User: The target is a CinA family protein from a Chloroflexota bacterium.

Target sequence: MPPDPEIFALAQQVGERLRRQGRSLAVAESCTGGLLGGALTDVPGSSAYFLGGVISYADRVKVEQLQVPEGTLHRHGAVSEETAAAMASGVRRLLRADIGVSITGVSGPDAEGTKPVGLTFIGIAAPTLDISNARMALKRRSRGPTGPPASGGGESIKPSSRGGGESVLTHRFQWTGDRWDNRRRSVIAALELLVQTLGAWH

Starting nanobody, numbered sequentially along the chain: EVQLVESGGGLVQPGGSLTLSCAASGFTSRLYSDAWYRQAPGKKRELVAAIGIRGKTEYMDSVKGRFTISRDNAKNSVYLQMNSLRAEDTAVYYCARYSLDEKSLISWGQGTLVTVSS

Modelled complex:
């Protein structure tokens, strides 16, 4: 079956930027079940930059393979900014990638405890300088020189628990579709964030 | 079905000590992360301490050095040793068990009251 044209175009842009920069990518997926990795591998030549990933669907996989702290799961749950950050950092370290990207969310039809259907977090782990440059580029575009810095709404930078040289940019989304729409939107959002983040670096 | 029963709460003076116990029963898996939470009147429930499947412990900042979580797998029990108690430690303390091999399931005990007062 031919790929979704919007997703394929975004995946091509991600690949072009990774190849130009000589950087590798790993993914950590939960609610998307491998759809992000599938979208990336739809692009011919993706083996030049895409290393693979982990589908950490059960929380045990997040802990054992991605080293998500158990306290994070207790405090914030599997669908949280903190868990997304730990997943992105964990897969980046596991696969020795330059960049790790994570998706965790509630696709539906049932909520997860107090977490509503459609709630989704995406994390991007990369060297601290690259993350800082991406955030500075976003700040320059959000308000004029006389206004307060625009808050990124659903984004934040978290220090890596692995020590110096890594930071994680996270984003929060609230989708309103059914299970399949929410999974698709999450893949698109992850690819869009990668395009924007890689664009800000070079 | 997991059942968690807390005990050991009570009234204690500032600077005193208490040991909380949590007895678990009805479990079908051995992949749990166990924790103690507390909830003061009018406050949100907050994580106090956690102990992972390999015994790694975590603590909230305000209790580090004063509280110790431990687990005895043979007795299927979880403990919270509380030393140097302060008035702000007054709360209902809950034992909780997070299942790592099931869909994000957390089980709760009924709670035990700890009052720190002169």
């Amino acid at each position: 079956m031919p790929p979704d044209p919007e997703i394929f175009a975004l995946a091509q842009q991600v690949g072009e930027r990774l190849r130009r920069q000589g950087r590798s990518l790993a993914v950590a997926e939960s609610c998307t079940g491998g759809l992000l990795g599938g979208a990336l591998t739809d692009v011919p030549g993706s083996s030049a930059y895409f290393l693979g990933g982990v589908i950490s669907y059960a929380d045990r996989v997040k802990v054992e393979q991605l080293q998500v702290p158990e306290g994070t799961l207790h405090r914030h749950g599997a669908v949280s900014e903190e868990t997304a950050a730990a997943m992105a950092s964990g897969v980046r370290r596991l696969l020795r990638a330059d960049i790790g990207v994570s998706i965790t969310g509630v696709s539906g039809p049932d909520a997860e405890g107090t977490k509503p259907v459609g709630l989704t977090f995406i994390g991007i782990a990369a060297p601290t300088l690259d993350i800082s440059n991406a955030r500075m580029a976003l700040k320059r575009r959000s308000r004029g020189p006389t206004g307060p810095p625009a808050s990124g709404g659903g984004e934040s930078i978290k220090p890596s628990s692995r020590g110096g040289g890594e930071s994680v940019l996270t984003h929060r989304f609230q989708w309103t579709g059914d299970r399949w729409d929410n999974r698709r939107r999450s893949v698109i959002a992850a690819l869009e964030l990668l395009v924007q983040t890689l664009g800000a670096w070079h | 079905e997991v059942q968690l029963v807390e005990s050991g709460g009570g009234l204690v003076q500032p600077g005193g000590s208490l040991t909380l116990s949590c007895a678990a029963s009805g479990f079908t898996s051995r992949l749990y992360s166990d924790a103690w939470y507390r909830q003061a009147p009018g406050k949100k429930r907050e994580l106090v301490a956690a102990i992972g499947i390999r015994g790694k412990t975590e603590y909230m900042d305000s209790v580090k050095g004063r509280f110790t979580i431990s687990r005895d797998n043979a007795k299927n029990s979880v403990y919270l040793q509380m030393n140097s108690l302060r008035a702000e430690d007054t709360a209902v303390y809950y034992c909780a068990r997070y299942s790592l091999d099931e869909k994000s399931l957390i089980s709760w005990g009924q709670g035990t009251l700890v009052t720190v007062s002169s």

Advisor: All structures and binding changes here are computed predictions, unconfirmed by measurement.

User: With the starting nanobody as the baseline, does its Tyr59→Thr, Tyr98→His mutant show enhanced affinity?

Advisor: No, predicted affinity is diminished. Binder Tyr98, in CDR3, hydrogen-bonds to target Asp59 and rests against Asp59, Leu73 and His74, whereas binder Tyr59, in CDR2, makes no lasting contact. The mutant has no reliable bound pose. Histidine may be too short to replace Tyr98, though the two edits are not separated.

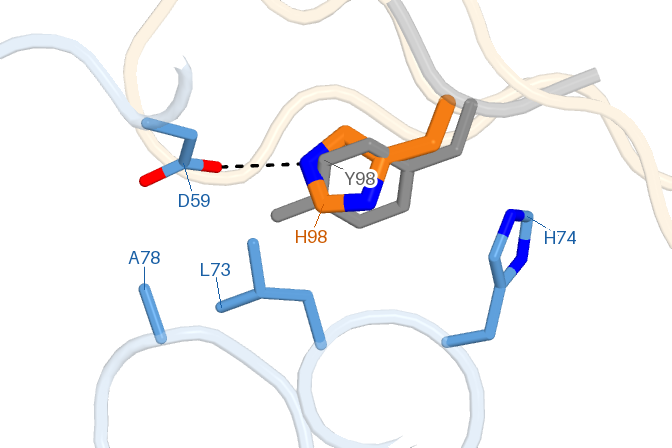
Binder Tyr98→His beside target Asp59, Leu73 and His74, with the old side chain gray, the new one orange and target residues blue. The close-ups each come from a single predicted structure, whose polar contacts are dashed; some don't hold up in repeat predictions, and the text doesn't count them.

User: Do Tyr59→Glu and Tyr98→Val strengthen binding to the target?

Advisor: No, predicted binding gets much weaker. Valine has neither the hydroxyl that bonds to target Asp59 nor the ring that covers Leu73 and His74. That loss is a likely cause, but the accompanying glutamate could contribute.

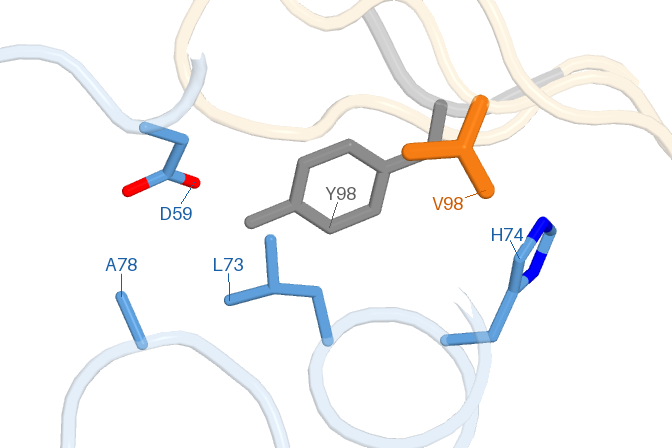
Binder Tyr98→Val beside target Asp59, Leu73 and His74.

User: Is the mutant with Tyr98→Leu alone a stronger binder than the baseline, or a weaker one?

Advisor: A weaker one, by prediction. Leucine is hydrophobic but cannot reproduce the hydrogen bond to target Asp59, and its own contacts are uncertain. This single edit suggests that the site prefers tyrosine's flat ring, its polar tip, or both.

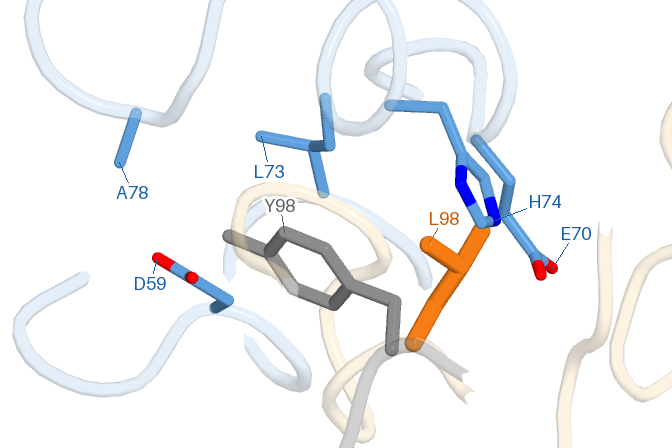
Binder Tyr98→Leu, overlaid on the baseline pose, near target Asp59, Leu73 and His74.

User: Does the Asp34→Ser, Gly52→Pro mutant show enhanced affinity over the baseline?

Advisor: No, computed affinity is greatly diminished. Binder Asp34 in CDR1 only grazes target His74, as Gly52 in CDR2 does target Glu70, so lost contacts explain little. Replacing flexible glycine with rigid proline may distort CDR2.

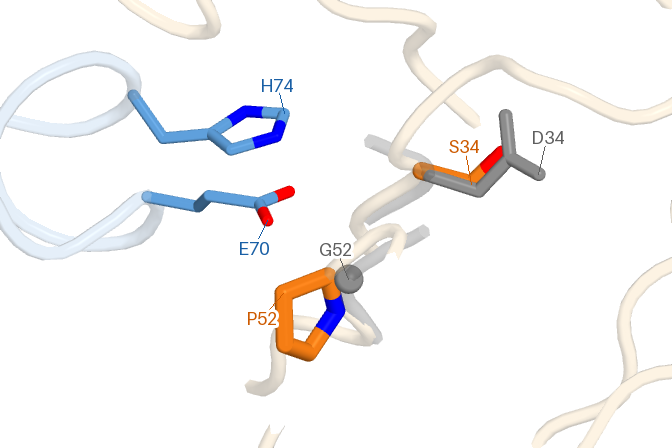
Binder Asp34→Ser and Gly52→Pro, overlaid on the baseline pose, near target Glu70 and His74.

User: Does Ser33→His strengthen binding?

Advisor: No, modelled binding gets much weaker. Binder Ser33, in CDR1, nestles against target Glu70 and His74, hydrogen-bonding to His74 through both backbone and side chain. The mutant cannot be placed with confidence, and an imidazole ring is probably too bulky for this spot.

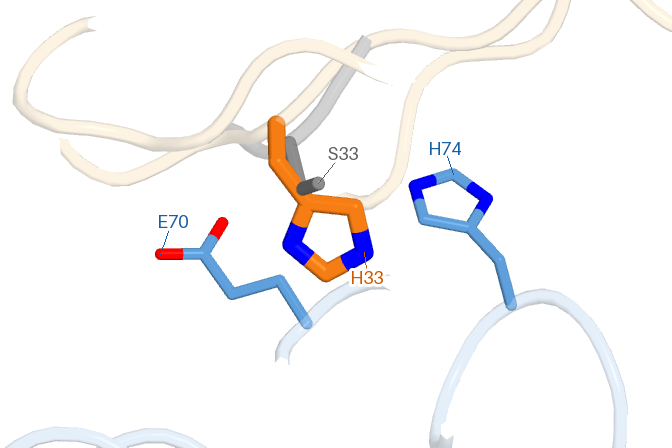
Binder Ser33→His, overlaid on the baseline pose, near target Glu70 and His74.

User: Which better describes the Ser33→Glu mutant, a stronger binder or a weaker one?

Advisor: A far weaker one in the predictions. Where serine fits closely against target His74, glutamate would add length and bring a negative charge near target Glu70. Crowding and repulsion are both plausible.

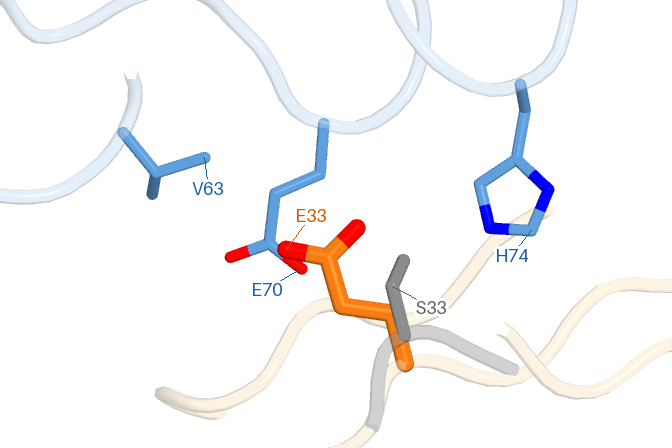
Binder Ser33→Glu, overlaid on the baseline pose, near target Val63, Glu70 and His74.

User: Is affinity enhanced in the mutant with Leu31→Val, Tyr59→Trp and Tyr98→Gln?

Advisor: No, it is predicted to fall sharply. Binder Leu31, in CDR1, leans on target Arg60, which the shorter valine may not reach. Glutamine can form hydrogen bonds but lacks the aromatic face that binder Tyr98 offers target Leu73 and His74. No single edit can be assigned the whole loss.

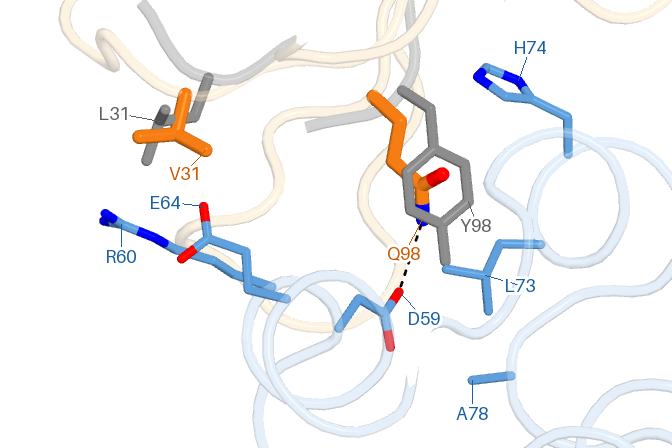
Binder Tyr98→Gln and Leu31→Val beside target Asp59, Arg60, Leu73 and His74.

User: Do Ile53→Arg, Tyr59→Asn and Leu100→His strengthen binding?

Advisor: No, binding is expected to get much weaker. Binder Ile53, in CDR2, hydrogen-bonds through its backbone to target Glu70. Binder Leu100, in CDR3, lies against target Asp59 and Arg60 and bonds backbone to backbone with Arg60. New side chains could in principle keep these bonds, so the problem may be altered packing that moves the loops.

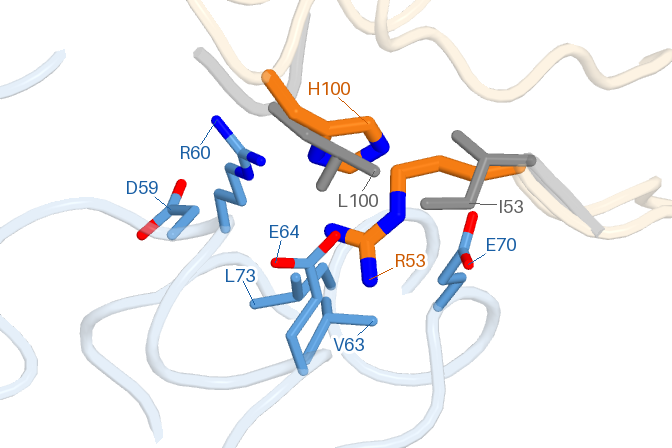
Binder Leu100→His and Ile53→Arg, overlaid on the baseline pose, near target Asp59, Arg60 and Glu70.

User: Is the Ser33→His, Glu58→Tyr, Leu100→Ala mutant stronger or weaker than the baseline?

Advisor: Much weaker, as modelled. Tyrosine cannot keep the salt bridge from binder Glu58, in CDR2, to target Arg75, and alanine offers little surface to target Asp59 and Arg60. Since Ser33→His is already very damaging alone, the cost of the other edits is unclear.

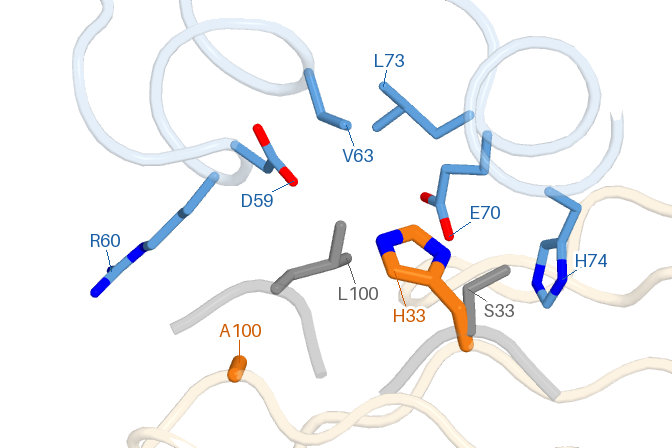
Binder Ser33→His and Leu100→Ala, overlaid on the baseline pose, near target Asp59, Arg60, Glu70 and His74.

User: Does the Tyr98→Leu, Ser104→Lys mutant show enhanced affinity?

Advisor: No, predicted affinity is greatly diminished. The drop exceeds that of Tyr98→Leu alone, suggesting that lysine adds a penalty. Binder Ser104, in CDR3, only brushes target Asp59, Ala78 and Glu112. A positive charge might seem suited to those acids, but the long side chain may not fit.

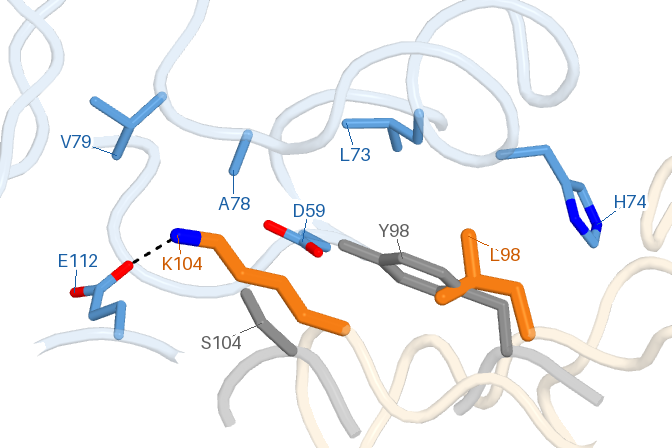
Binder Tyr98→Leu and Ser104→Lys beside target Asp59, His74, Ala78 and Glu112.

User: Do Gly52→Thr and Tyr59→Met strengthen binding?

Advisor: No, computed binding gets much weaker. Contacts do not account for this, since binder Gly52 hardly meets target Glu70 and binder Tyr59 has no stable partner on the target. CDR2 may depend on glycine's small size or backbone freedom.

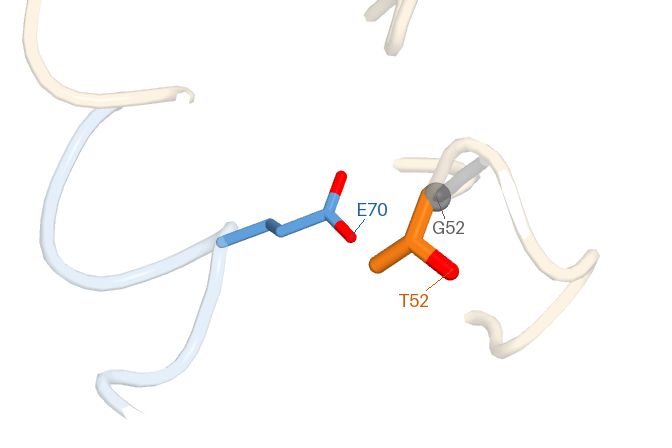
Binder Gly52→Thr, overlaid on the baseline pose, near target Glu70.

User: Does Ala35→Thr make a stronger binder or a weaker one?

Advisor: A much weaker one, by prediction. The methyl group of binder Ala35, in CDR1, sits against target His74, which also hydrogen-bonds to binder Ser33 and framework Tyr37. The mutant's pose is uncertain, but a branched threonine could crowd this arrangement.

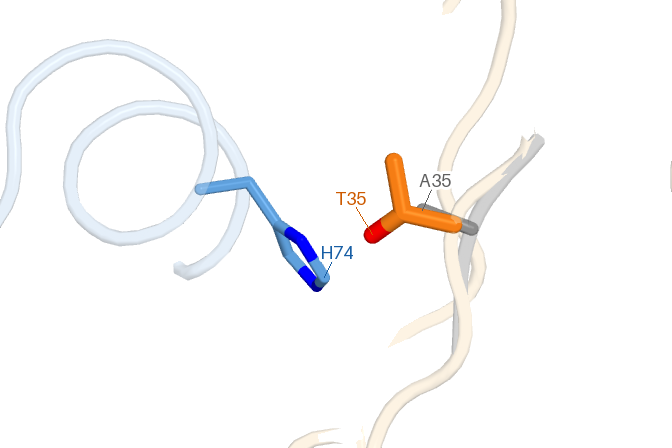
Binder Ala35→Thr, overlaid on the baseline pose, near target His74.

User: Does the Ser33→Ile, Asp34→Asn, Gly52→Val mutant show enhanced affinity?

Advisor: No, modelled affinity is greatly diminished, and the starting nanobody remains the baseline. Isoleucine adds bulk and removes the hydroxyl that bonds to target His74, while valine may strain CDR2. Every mutant replacing binder Gly52 fares badly, though always with other edits present.

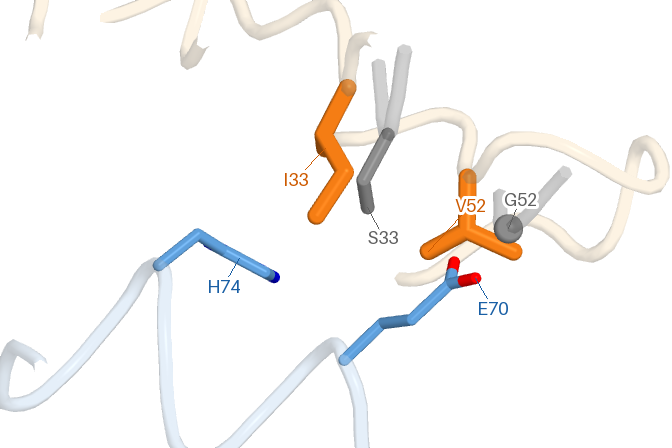
Binder Ser33→Ile and Gly52→Val beside target Glu70 and His74.

User: Does Leu31→Tyr strengthen binding?

Advisor: Yes, it strengthens predicted binding, and this mutant becomes the baseline. Binder Tyr31 lies against target Arg60, just as leucine does in the starting design. With the partner unchanged, the gain may come from a better fit, as an aromatic ring offers a broad, electron-rich face to arginine's flat, positive end.

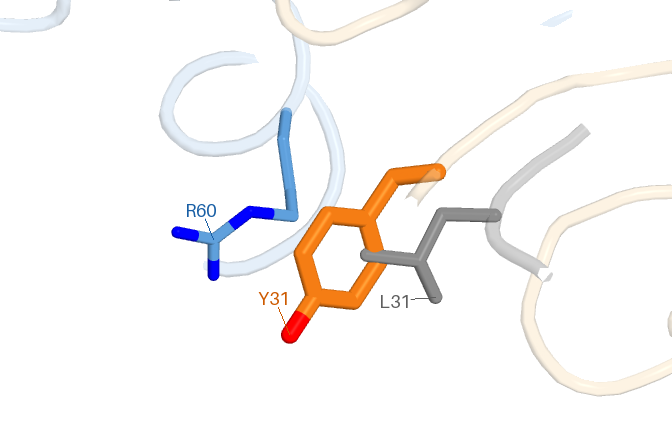
Binder Leu31→Tyr beside target Arg60.

User: With Tyr31 in place, is the Leu100→Ile mutant stronger or weaker than the baseline?

Advisor: Far weaker, according to the prediction. In this baseline, binder Leu100 rests on target Asp59 and Arg60 and bonds backbone to backbone with both. Isoleucine yields no dependable pose despite having the same size. It branches closer to the backbone, which may obstruct the close approach those bonds require.

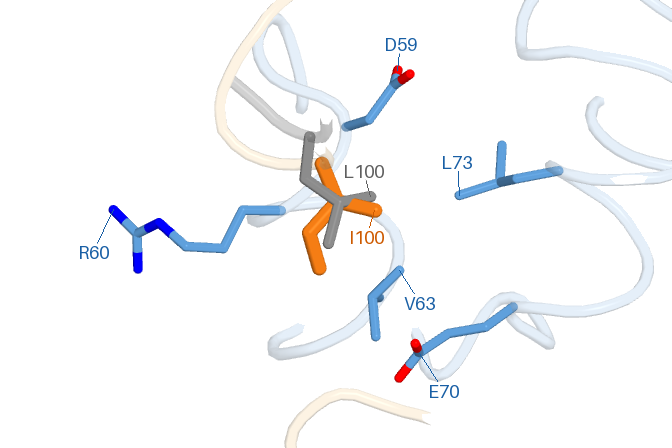
Binder Leu100→Ile beside target Asp59, Arg60 and Val63.

User: Does the Ser33→Thr, Ala50→Tyr, Asp101→Glu mutant show enhanced affinity over the baseline?

Advisor: Yes, predicted affinity is enhanced, and all three edits join Tyr31 in the baseline. Binder Thr33 keeps serine's packing against target Glu70 and His74 and its backbone bond to His74, but its side chain now bonds to Glu70 instead of His74. In CDR2, binder Ala50 only skims target His74, whereas Tyr50 lies against target Glu70 and Gly71. Neither acid at binder position 101, in CDR3, makes a lasting contact.

In exchange, binder Leu47 loses its packing with target His74, and binder Glu58 loses a hydrogen bond to the backbone of target Gly71. The new contacts plausibly outweigh these losses, but no edit can be credited alone.

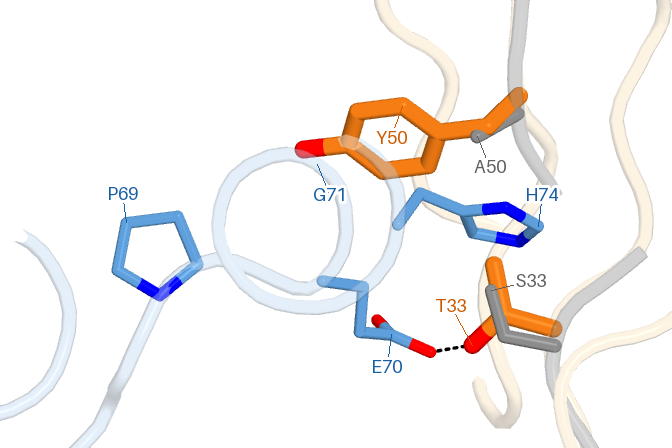
Binder Ser33→Thr and Ala50→Tyr beside target Glu70, Gly71 and His74.

User: Do Tyr31→Asp and Gly55→Asp strengthen binding?

Advisor: Yes, they strengthen computed binding, and both are kept. Binder Asp31 stays against target Arg60 and adds a salt bridge that tyrosine cannot make. Binder position 55, in CDR2, has no persistent contact before or after. Elsewhere, binder Ile53 gains packing with target Val63, and binder Ile106 with target His74. Charge pairing is a reasonable explanation, though Asp55 might also help by changing the loop's shape.

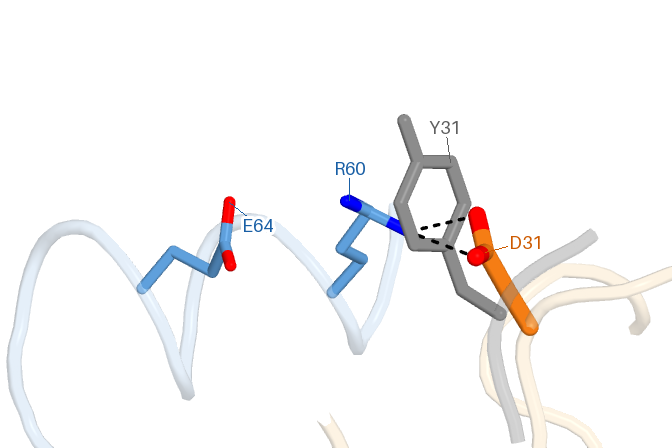
Binder Tyr31→Asp beside target Arg60 and Glu64.

User: Which design is best overall?

Advisor: The one carrying Leu31→Asp, Ser33→Thr, Ala50→Tyr, Gly55→Asp and Asp101→Glu. It is predicted to bind far better than the start, with a confidently modelled interface.

Final sequence: EVQLVESGGGLVQPGGSLTLSCAASGFTSRDYTDAWYRQAPGKKRELVAYIGIRDKTEYMDSVKGRFTISRDNAKNSVYLQMNSLRAEDTAVYYCARYSLEEKSLISWGQGTLVTVSS

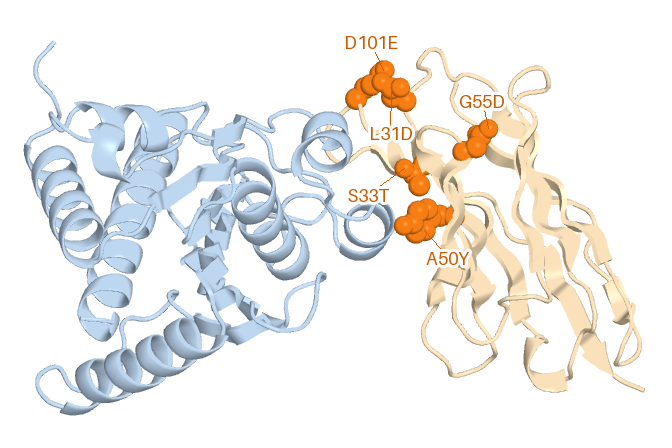
The whole final complex, with the target pale blue, the binder pale orange and side chains that differ from the start as orange spheres.

User: What does this target want from a binder?

Advisor: The predictions favor a close fit around target His74. On the binder, that means a small hydroxyl-bearing residue at 33, alanine at 35, hydrogen bonds from Tyr37, and a tyrosine at 98 that also reaches target Asp59. Tyr50 extends this surface over target Glu70 and Gly71.

At target Arg60, they favor leucine at binder position 100, with its backbone pairing, and a residue at 31 that complements arginine. Tyrosine improves on leucine there, and the best design has aspartate. Around these sites, binder Ile53 meets target Val63, Glu64 and Glu70, binder Arg54 forms a salt bridge with target Glu64, and binder Lys103 and Ser104 engage target Glu112, although no mutant isolates these contributions.

The predictions argue against large side chains at binder position 33, threonine at 35, isoleucine at 100 and replacing Tyr98. Less directly, they also favor keeping Gly52 and avoiding lysine at 104.